# Antibody variants against a PIN domain-containing protein

The target is a PIN domain-containing protein from Betaproteobacteria.

Target sequence: MQLAPRRVVLDTNVLVSLYVFADSRFGPLRARIESGEWQAITNDACLGEFRRVLAYAMFALTEGQQRDALAAYGAHVTNFADPPQNTSAALPRCSDRDDQKFLELARDSAADWLVTADKALLRLARRDRLRGLFRILTPETALAEI

Starting antibody Fv, numbered sequentially along each chain: VH: QVQLQESGPGLVKPSETLSLTCTVSGFSINPYDIHWVRQAPGKGLEWLGVIYHDGDTDYNTPFTSRLTISVDTSKNQFSLKLSSVTAADTAVYYCAREDDGALDHWGQGTLVTVSS VL: EIVLTQSPDFQSVTPKEKVTITCRASQSISNNLHWYQQKPDQSPKLLIKHAKTLASGIPSRFSGSGSGTDFTLTINSLEAEDAATYYCQQSDGRPFTFGQGTKLEIK

The two are predicted to dock like this:
Amino acid sequence: MQLAPRRVVLDTNVLVSLYVFADSRFGPLRARIESGEWQAITNDACLGEFRRVLAYAMFALTEGQQRDALAAYGAHVTNFADPPQNTSAALPRCSDRDDQKFLELARDSAADWLVTADKALLRLARRDRLRGLFRILTPETALAEI
Amino acid sequence: QVQLQESGPGLVKPSETLSLTCTVSGFSINPYDIHWVRQAPGKGLEWLGVIYHDGDTDYNTPFTSRLTISVDTSKNQFSLKLSSVTAADTAVYYCAREDDGALDHWGQGTLVTVSS
Amino acid sequence: EIVLTQSPDFQSVTPKEKVTITCRASQSISNNLHWYQQKPDQSPKLLIKHAKTLASGIPSRFSGSGSGTDFTLTINSLEAEDAATYYCQQSDGRPFTFGQGTKLEIK
């Protein structure tokens, strides 16, 4: 039994799966966040990306639905205050520059996990440079770690 | 079409530096990682190290003091340097492209013999 | 370092028969296990990636199974051209490691 919450950073597509599509495979993930078993961590940059993505025409969400998704996530997420930008262990560089902020947040917030289905992030999971920092997991692997 | 081709001297004297080049074509270097693997005559495969798309490297533990892997992206060329060689370093040397853990394309290999 | 142990080291088999080669990892590697075929004087060729997925251009008589620590390569109807040495390789950690190889001969 875990006595302290698991500290997790979630990429935007995972959040969309949880709060927009309500993907039944990931219901246990959302339950972990809402119960506090997982401490979900964000910052202004990552939360800003989620807000922008909710507004994409392809999702056809009303402004009310966008606010509801943000509120559902925001009720359970910790907003990490910006640390000194220059501190700390060097990170692998993600081939998708837009995803680097998730690596930085996970390092700076001392998260246990970065949860993602994005291949550009997942290919970094086995780098020695991440040893002792955080793990990069798929949602499926994260659920199996219970 | 994805191609990798190793080149370099086939004979190296003991205590000198083995230096090889891997020239690649048919794919963009980013986001792929390039590995070096060797095979002593009649033996199995031995992983030497990798250079990642961002230029970082990881080396197999026995080689950390002797091995340097580098890239010249303007020439689509990767280099391997192995210093202070002995007869135990005689092998066929391969470069290979990684896609998500699997080495999906290999060069033809080049034999390097370490002999006086 | 993650050690991969293949069995058998050598096998001589009759064409059209089913062949099974095993690879056991010293710790769980999930599905991060890949299989290669190497014919004499040739480079290794990827057969199976991620334990079960057939690589491009590989005949369907090859299949892979397993997860965690125990993995199997199966050749369902052996052909003469399948005479080769077979290696497993893990990508769960660094260094990458290979099994010692299984040499397959066709009678």
């Amino acid at each position: 039994m875990q006595l302290a919450p698991r500290r997790v950073v979630l990429d935007t597509n995972v959040l969309v799966s949880l709060y927009v599509f309500a993907d039944s495979r990931f219901g246990p993930l959302r339950a972990r966040i809402e119960s506090g078993e997982w401490q979900a961590i964000t910052n202004d940059a990552c939360l800003g990306e989620f807000r922008r993505v909710l507004a994409y025409a392809m999702f056809a969400l009303t402004e009310g639905q966008q606010r509801d998704a943000l509120a559902a996530y925001g009720a359970h997420v910790t907003n990490f205050a910006d640390p000194p930008q220059n501190t700390s262990a060097a990170l692998p560089r993600c081939s998708d520059r837009d995803d680097q902020k998730f690596l930085e947040l996970a390092r700076d917030s001392a998260a246990d996990w970065l949860v993602t289905a994005d291949k550009a992030l997942l290919r970094l999971a086995r780098r020695d440079r991440l040893r002792g920092l955080f793990r990069i997991l798929t949602p499926e692997t994260a659920l199996a770690e219970i | 079409q994805v191609q990798l081709q190793e080149s370099g001297p086939g004979l190296v004297k003991p205590s000198e530096t083995l230096s090889l080049t891997c020239t690649v074509s048919g794919f963009s270097i980013n986001p792929y990682d390039i590995h070096w693997v060797r095979q002593a005559p009649g033996k199995g495969l031995e992983w030497l190290g990798v250079i990642y798309h961002d230029g970082d490297t990881d080396y197999n533990t026995p080689f950390t003091s002797r091995l340097t892997i580098s890239v010249d992206t303007s020439k689509n060329q990767f280099s391997l340097k192995l210093s202070s060689v002995t007869a135990a370093d005689t092998a066929v040397y391969y470069c290979a492209r990684e896609d998500d853990g699997a080495l999906d394309h290999w060069g033809q290999g080049t034999l390097v013999t370490v002999s006086s | 370092e993650i050690v991969l142990t293949q069995s058998p080291d050598f096998q001589s088999v009759t064409p059209k028969e089913k062949v099974t080669i095993t690879c056991r990892a010293s710790q769980s590697i999930s599905n991060n296990l890949h299989w290669y075929q190497q014919k004499p004087d040739q480079s290794p060729k990827l057969l199976i990636k991620h334990a079960k997925t057939l690589a491009s251009g590989i005949p369907s008589r090859f299949s892979g199974s397993g997860s965690g620590t125990d993995f199997t390569l199966t050749i369902n109807s052996l052909e003469a051209e399948d005479a080769a040495t077979y290696y497993c390789q893990q990508s769960d950690g660094r260094p990458f490691t290979f099994g010692q190889g299984t040499k397959l001969e066709i009678k």

Every structure and binding outcome here is a prediction from a modeled interface, not a measurement.

## Round 1: light G93N

The light G93N variant is likely to bind the target more tightly than the starting design. Light G93, in CDR-L3, has no lasting contact with the target, while the asparagine just grazes target R126.

So faint a contact hardly explains the gain. Asparagine allows fewer backbone conformations than glycine, so it may steady the loop beside light D92, which forms a salt bridge with target R126. The substitution is carried forward.

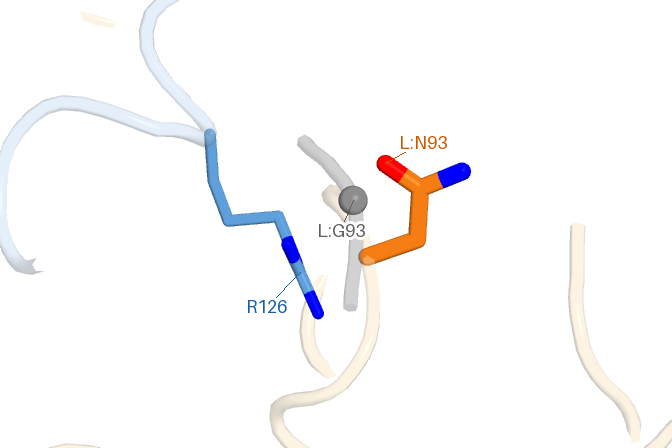
Light G93N beside target R126, with the old side chain gray, the new one orange and the target blue. Only one of the repeated predictions is pictured each time, with dashes for its possible hydrogen bonds; the text follows the consensus of the predictions, so the two can differ.

## Round 2: heavy Y52Q

With heavy Y52Q, modeled binding drops far below that of the best design so far. Heavy Y52, in CDR-H2, rests against target R127, whereas the glutamine variant cannot be placed reliably on the target.

An aromatic ring offers arginine a broad face to lie against, which a flexible amide probably cannot replace. The tyrosine stays.

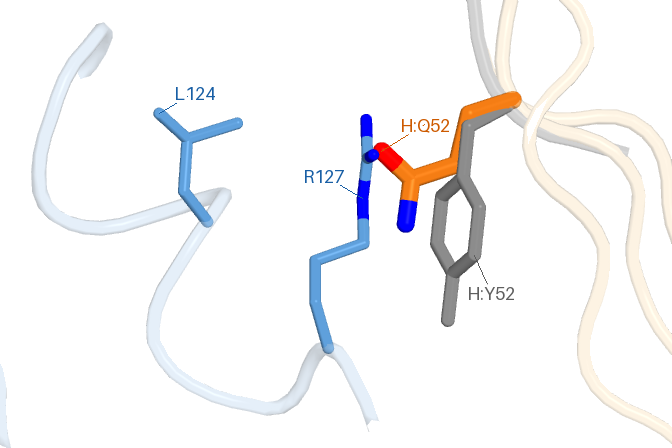
Heavy Y52Q laid onto the earlier design's pose, with target L124 and R127.

## Round 3: heavy D54L/D58Q

Heavy D54L/D58Q greatly weakens predicted binding relative to the best design so far. In CDR-H2, heavy D54 forms a salt bridge with target R127 and both hydrogen-bonds to and leans on target R93. Heavy D58 lies against target D128 and hydrogen-bonds to its backbone, despite their like charges.

The variant has no trustworthy pose. Leucine's lack of charge and side-chain hydrogen bonds may outweigh any repulsion that glutamine relieves, but the two effects cannot be separated. Both aspartates remain.

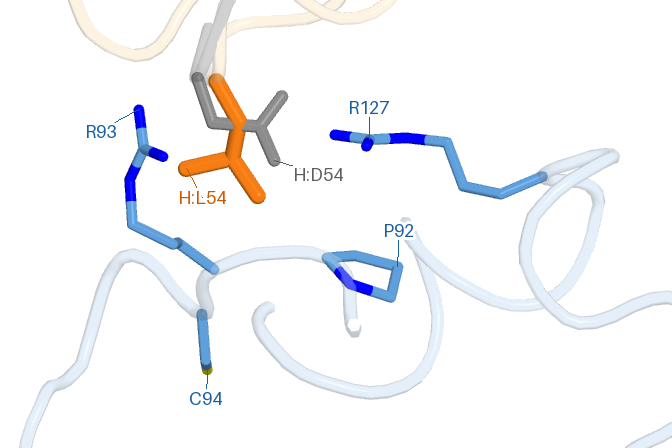
Heavy D54L laid onto the earlier design's pose, with target P92, R93, C94 and R127.

## Round 4: heavy Y52D/H53D

Consider heavy Y52D/H53D, which is predicted to bind far worse than the best design so far. Heavy Y52 supports target R127, while heavy H53 hydrogen-bonds to the backbone of target R93 and meets target R123 through packing and another hydrogen bond.

No convincing complex emerges with the aspartates. Acids might seem natural partners for these arginines, but charge apparently cannot stand in for the two rings. The pair is dropped.

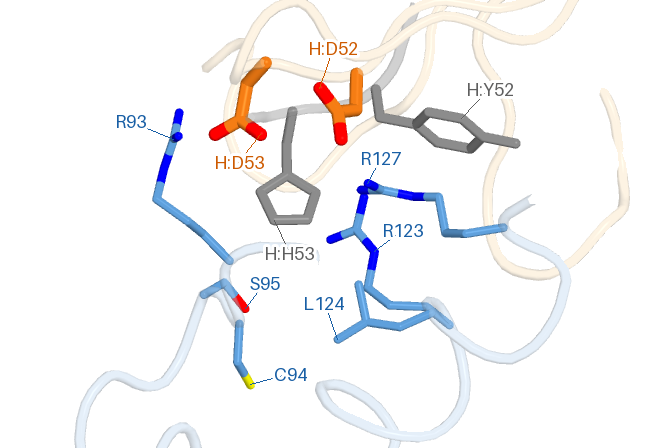
Heavy Y52D/H53D overlaid on the earlier pose, with target residues including R93, R123 and R127.

## Round 5: heavy Y52T

The heavy Y52T variant is likely to bind much less tightly than the best design so far. It removes the ring that meets target R127, and its position on the target becomes uncertain.

Threonine has a hydroxyl too, but on a short, branched side chain. This suggests that tyrosine's reach and flat surface are what matter, and heavy Y52 is retained.

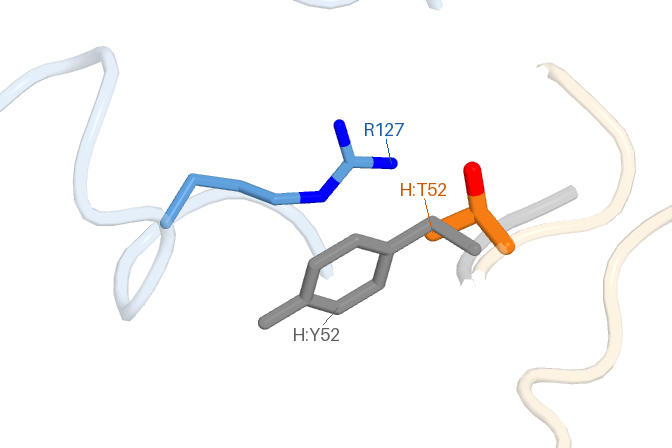
Heavy Y52T overlaid on the earlier pose, with target R127.

## Round 6: heavy H53Y/light A55Q

With heavy H53Y/light A55Q, modeled binding rises above that of the best design so far. Like the histidine, heavy Y53 hydrogen-bonds to the backbone of target R93 and lies against target R123. It loses the hydrogen bond to target R123 but gains one to the backbone of target S95, along with packing against target R93 and S95.

Light position 55, in CDR-L2, makes no consistent target contact with either side chain. The larger ring spanning two stretches of the target is a plausible explanation, although this round does not isolate it. Both substitutions are carried forward.

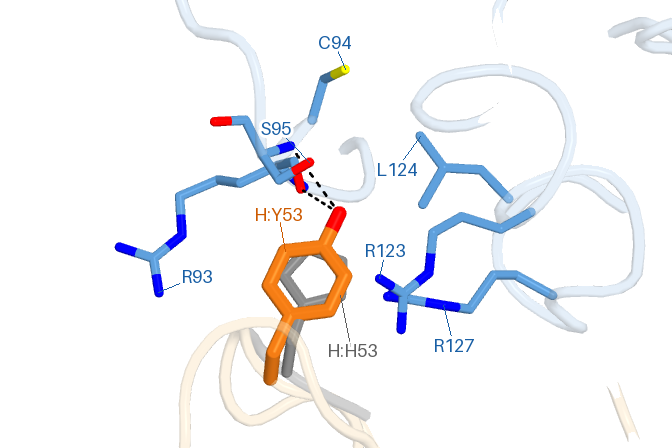
Heavy H53Y among target residues including R93, S95 and R123.

## Round 7: heavy P31S/light I29V

Heavy P31S/light I29V strengthens predicted binding over the best design so far. Heavy position 31, in CDR-H1, hydrogen-bonds to target R123 through its own backbone both before and after. Light position 29, in CDR-L1, has no persistent target contact in either form.

The contacts therefore do not explain the gain. Replacing proline might relax one loop, or the smaller valine might adjust packing beneath the other. Both substitutions are kept.

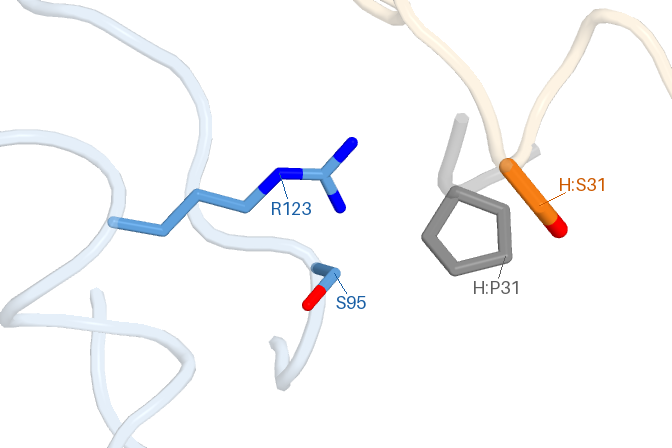
Heavy P31S with target S95 and R123.

## Round 8: heavy S31Y/Y53D

Take heavy S31Y/Y53D, which hurts predicted binding badly compared with the best design so far. The backbone hydrogen bond from heavy S31 to target R123 gives way to a glancing touch from tyrosine. Heavy D53 gains a salt bridge with target R123 but loses the ring's packing and the hydrogen bonds to the backbone of target R93 and S95.

A new charge pair seems poor compensation for that close fit, though either substitution could be responsible. Neither is kept.

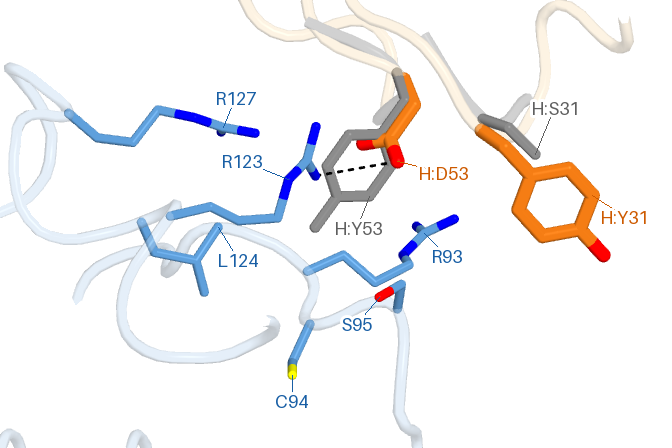
Heavy S31Y/Y53D with target residues including R93, S95 and R123.

## Round 9: heavy Y52M/Y53S

The heavy Y52M/Y53S variant is expected to bind far more weakly than the best design so far. Together, the two tyrosines contact target R93, S95, R123 and R127, and without them no dependable binding arrangement appears.

Methionine is sizable but not flat, and serine probably cannot put its hydroxyl where tyrosine does. Their separate costs are unknown, and both tyrosines stay.

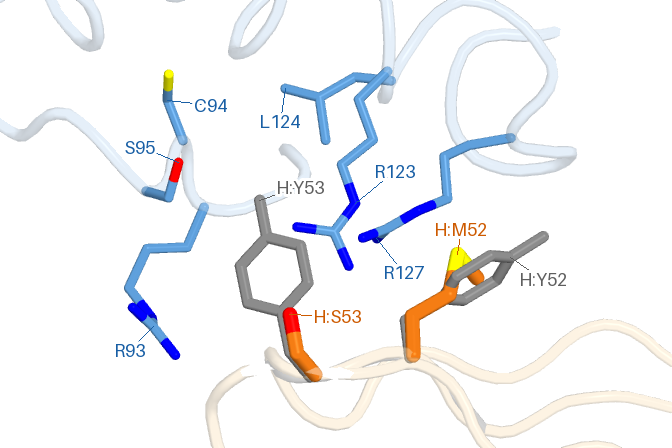
Heavy Y52M/Y53S laid onto the earlier pose, with target residues including R93, S95, R123 and R127.

## Round 10: heavy D33K/D56S

With heavy D33K/D56S, modeled binding falls steeply from the best design so far. Heavy D33, in CDR-H1, forms a salt bridge with target R123. Heavy D56, in CDR-H2, forms salt bridges with target R127 and R129 and also rests against the latter.

The variant's contacts cannot be assigned with confidence. Removing two negative charges and adding a positive one presumably suits this arginine-rich surface poorly. The pair is set aside.

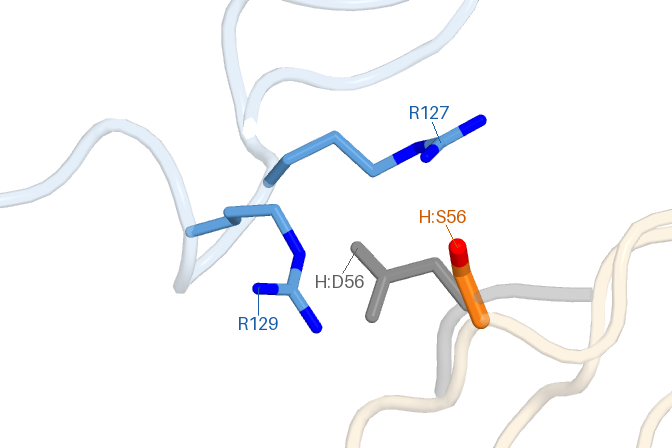
Heavy D56S laid onto the earlier pose, with target R127 and R129.

## Round 11: heavy Y32L/D58L

Heavy Y32L/D58L weakens predicted binding relative to the best design so far. Heavy Y32, in CDR-H1, only brushes target R123, and leucine loses even that. Heavy L58 still sits against target D128 and removes the like-charge pairing, but gives up the hydrogen bond to that residue's backbone. Heavy Y53 also gains packing against target L124.

The lost hydrogen bond may matter more than the repulsion, or heavy Y32 may help shape its loop. Neither leucine is carried forward.

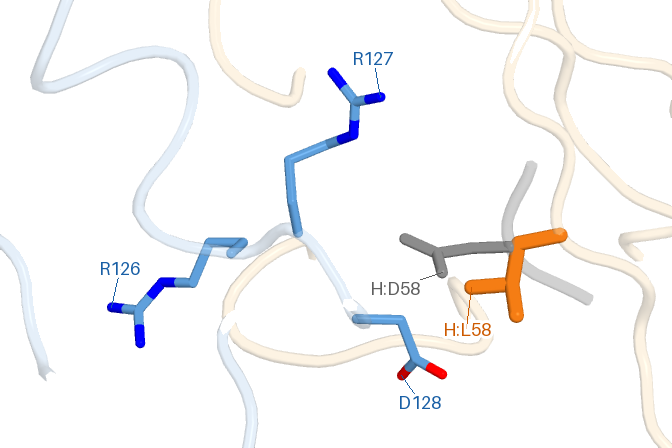
Heavy D58L with target R126, R127 and D128.

## Round 12: heavy D33F

Now consider heavy D33F, which is predicted to bind far worse than the best design so far. Phenylalanine cannot reproduce the aspartate's salt bridge with target R123, and the variant finds no well-defined pose.

Rings serve well beside arginine at heavy positions 52 and 53, but this site appears to call for a small acid. Lost charge and added bulk could both contribute. The aspartate stays.

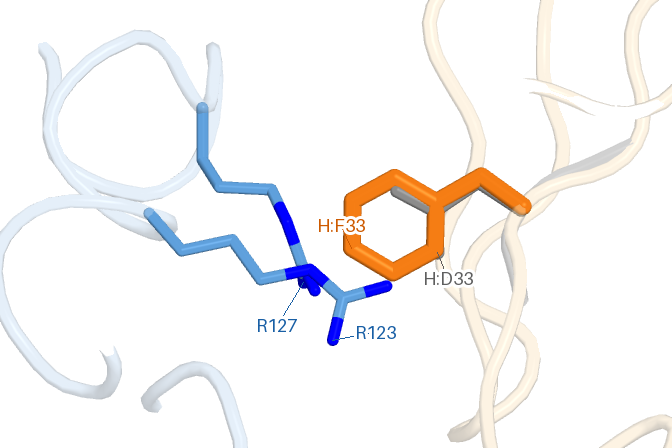
Heavy D33F overlaid on the earlier pose, with target R123 and R127.

## Round 13: heavy D56S

The heavy D56S variant is likely to bind much less tightly than the best design so far. A short, neutral serine cannot form the salt bridges to target R127 and R129, and the modeled complex becomes unreliable.

This isolates one substitution from round 10 and shows that it suffices for a large predicted loss. A carboxylate shared between two arginines seems to be an anchor, and heavy D56 is retained.

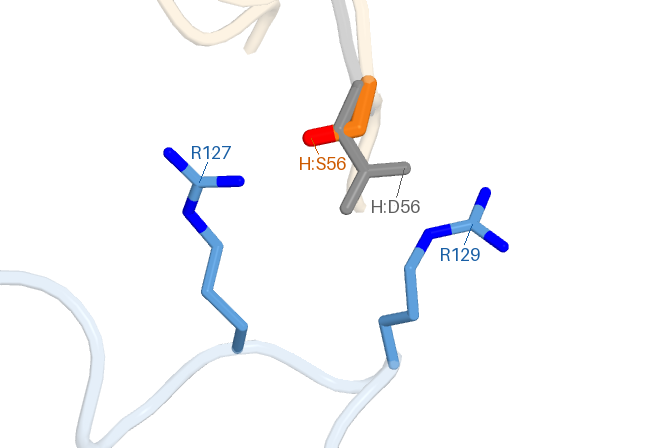
Heavy D56S overlaid on the earlier pose, with target R127 and R129.

## Round 14: heavy D33Y/D56Q

With heavy D33Y/D56Q, computed binding drops sharply from the best design so far. The acids that pair with target R123, R127 and R129 are gone, and the antibody's placement is unclear.

Both replacements can form hydrogen bonds, so polarity alone appears insufficient at one or both sites. Neither substitution is kept.

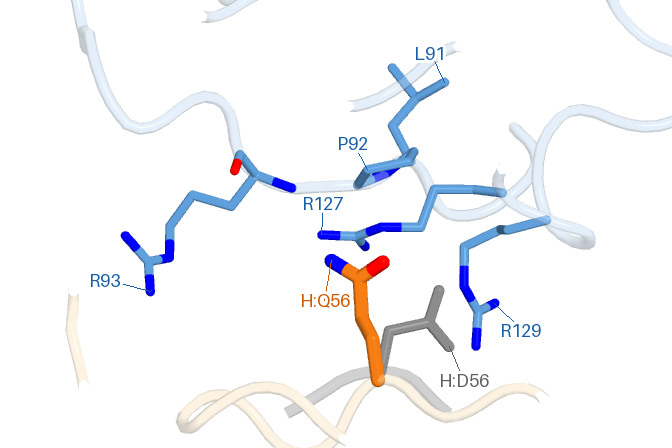
Heavy D56Q laid onto the earlier pose, with target residues including R93, R127 and R129.

## Round 15: heavy S31Y/Y52Q

Heavy S31Y/Y52Q greatly weakens predicted binding compared with the best design so far. Beforehand, the backbone of heavy S31 hydrogen-bonds to target R123 and heavy Y52 lies against target R127. Afterward, the pose is too uncertain to interpret.

Heavy Y52Q is very costly alone in round 2 and could account for this result, leaving the effect of heavy S31Y unresolved. The pair is dropped.

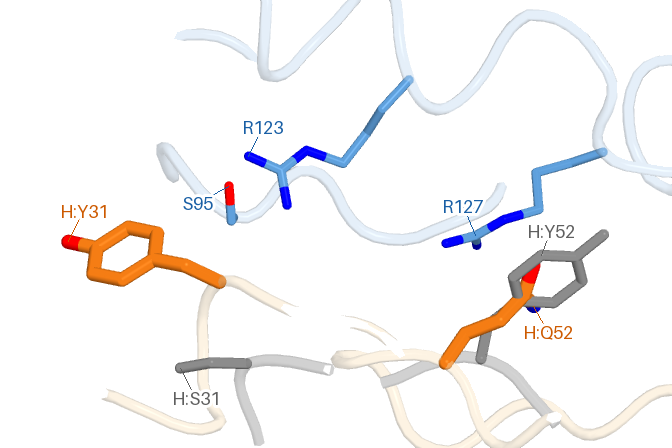
Heavy S31Y/Y52Q with target S95, R123 and R127.

## What this target wants from a binder

The best design overall comes from round 7 and is predicted to bind far better than the start. It carries heavy P31S/H53Y and light I29V/A55Q/G93N, and its interface is modeled with confidence.

Final sequence: VH: QVQLQESGPGLVKPSETLSLTCTVSGFSINSYDIHWVRQAPGKGLEWLGVIYYDGDTDYNTPFTSRLTISVDTSKNQFSLKLSSVTAADTAVYYCAREDDGALDHWGQGTLVTVSS VL: EIVLTQSPDFQSVTPKEKVTITCRASQSVSNNLHWYQQKPDQSPKLLIKHAKTLQSGIPSRFSGSGSGTDFTLTINSLEAEDAATYYCQQSDNRPFTFGQGTKLEIK

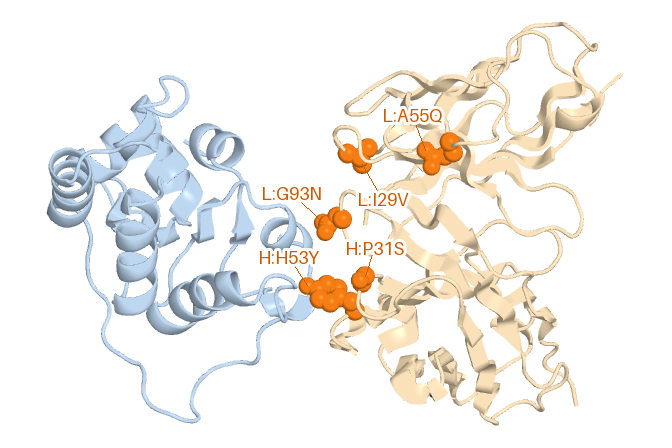
The final complex, with the target pale blue, the antibody pale orange and the side chains that differ from the start as orange spheres.

The predictions favor precisely placed acids facing the target's arginines. Heavy D33 pairs with target R123, heavy D54 with target R127, and heavy D56 with target R127 and R129. Single substitutions support heavy D33 and D56 directly, while heavy D54 and D58 are tested only in pairs. Light D92 pairs with target R126 but is never varied.

Among those acids, the predictions favor aromatic rings in CDR-H2: heavy Y52 against target R127, and heavy Y53 across target R93, S95 and R123. They also favor asparagine over glycine at light position 93. Heavy S31 and Y53 and light V29 and Q55 arrive in pairs, so their individual benefits remain uncertain.

The models disfavor neutralizing or reversing the anchoring charges, and exchanging the CDR-H2 rings for small, flexible or acidic side chains. A nearby target arginine is not enough reason to add an acid, because some positions appear to need its opposite charge and others a flat surface for it to lie against.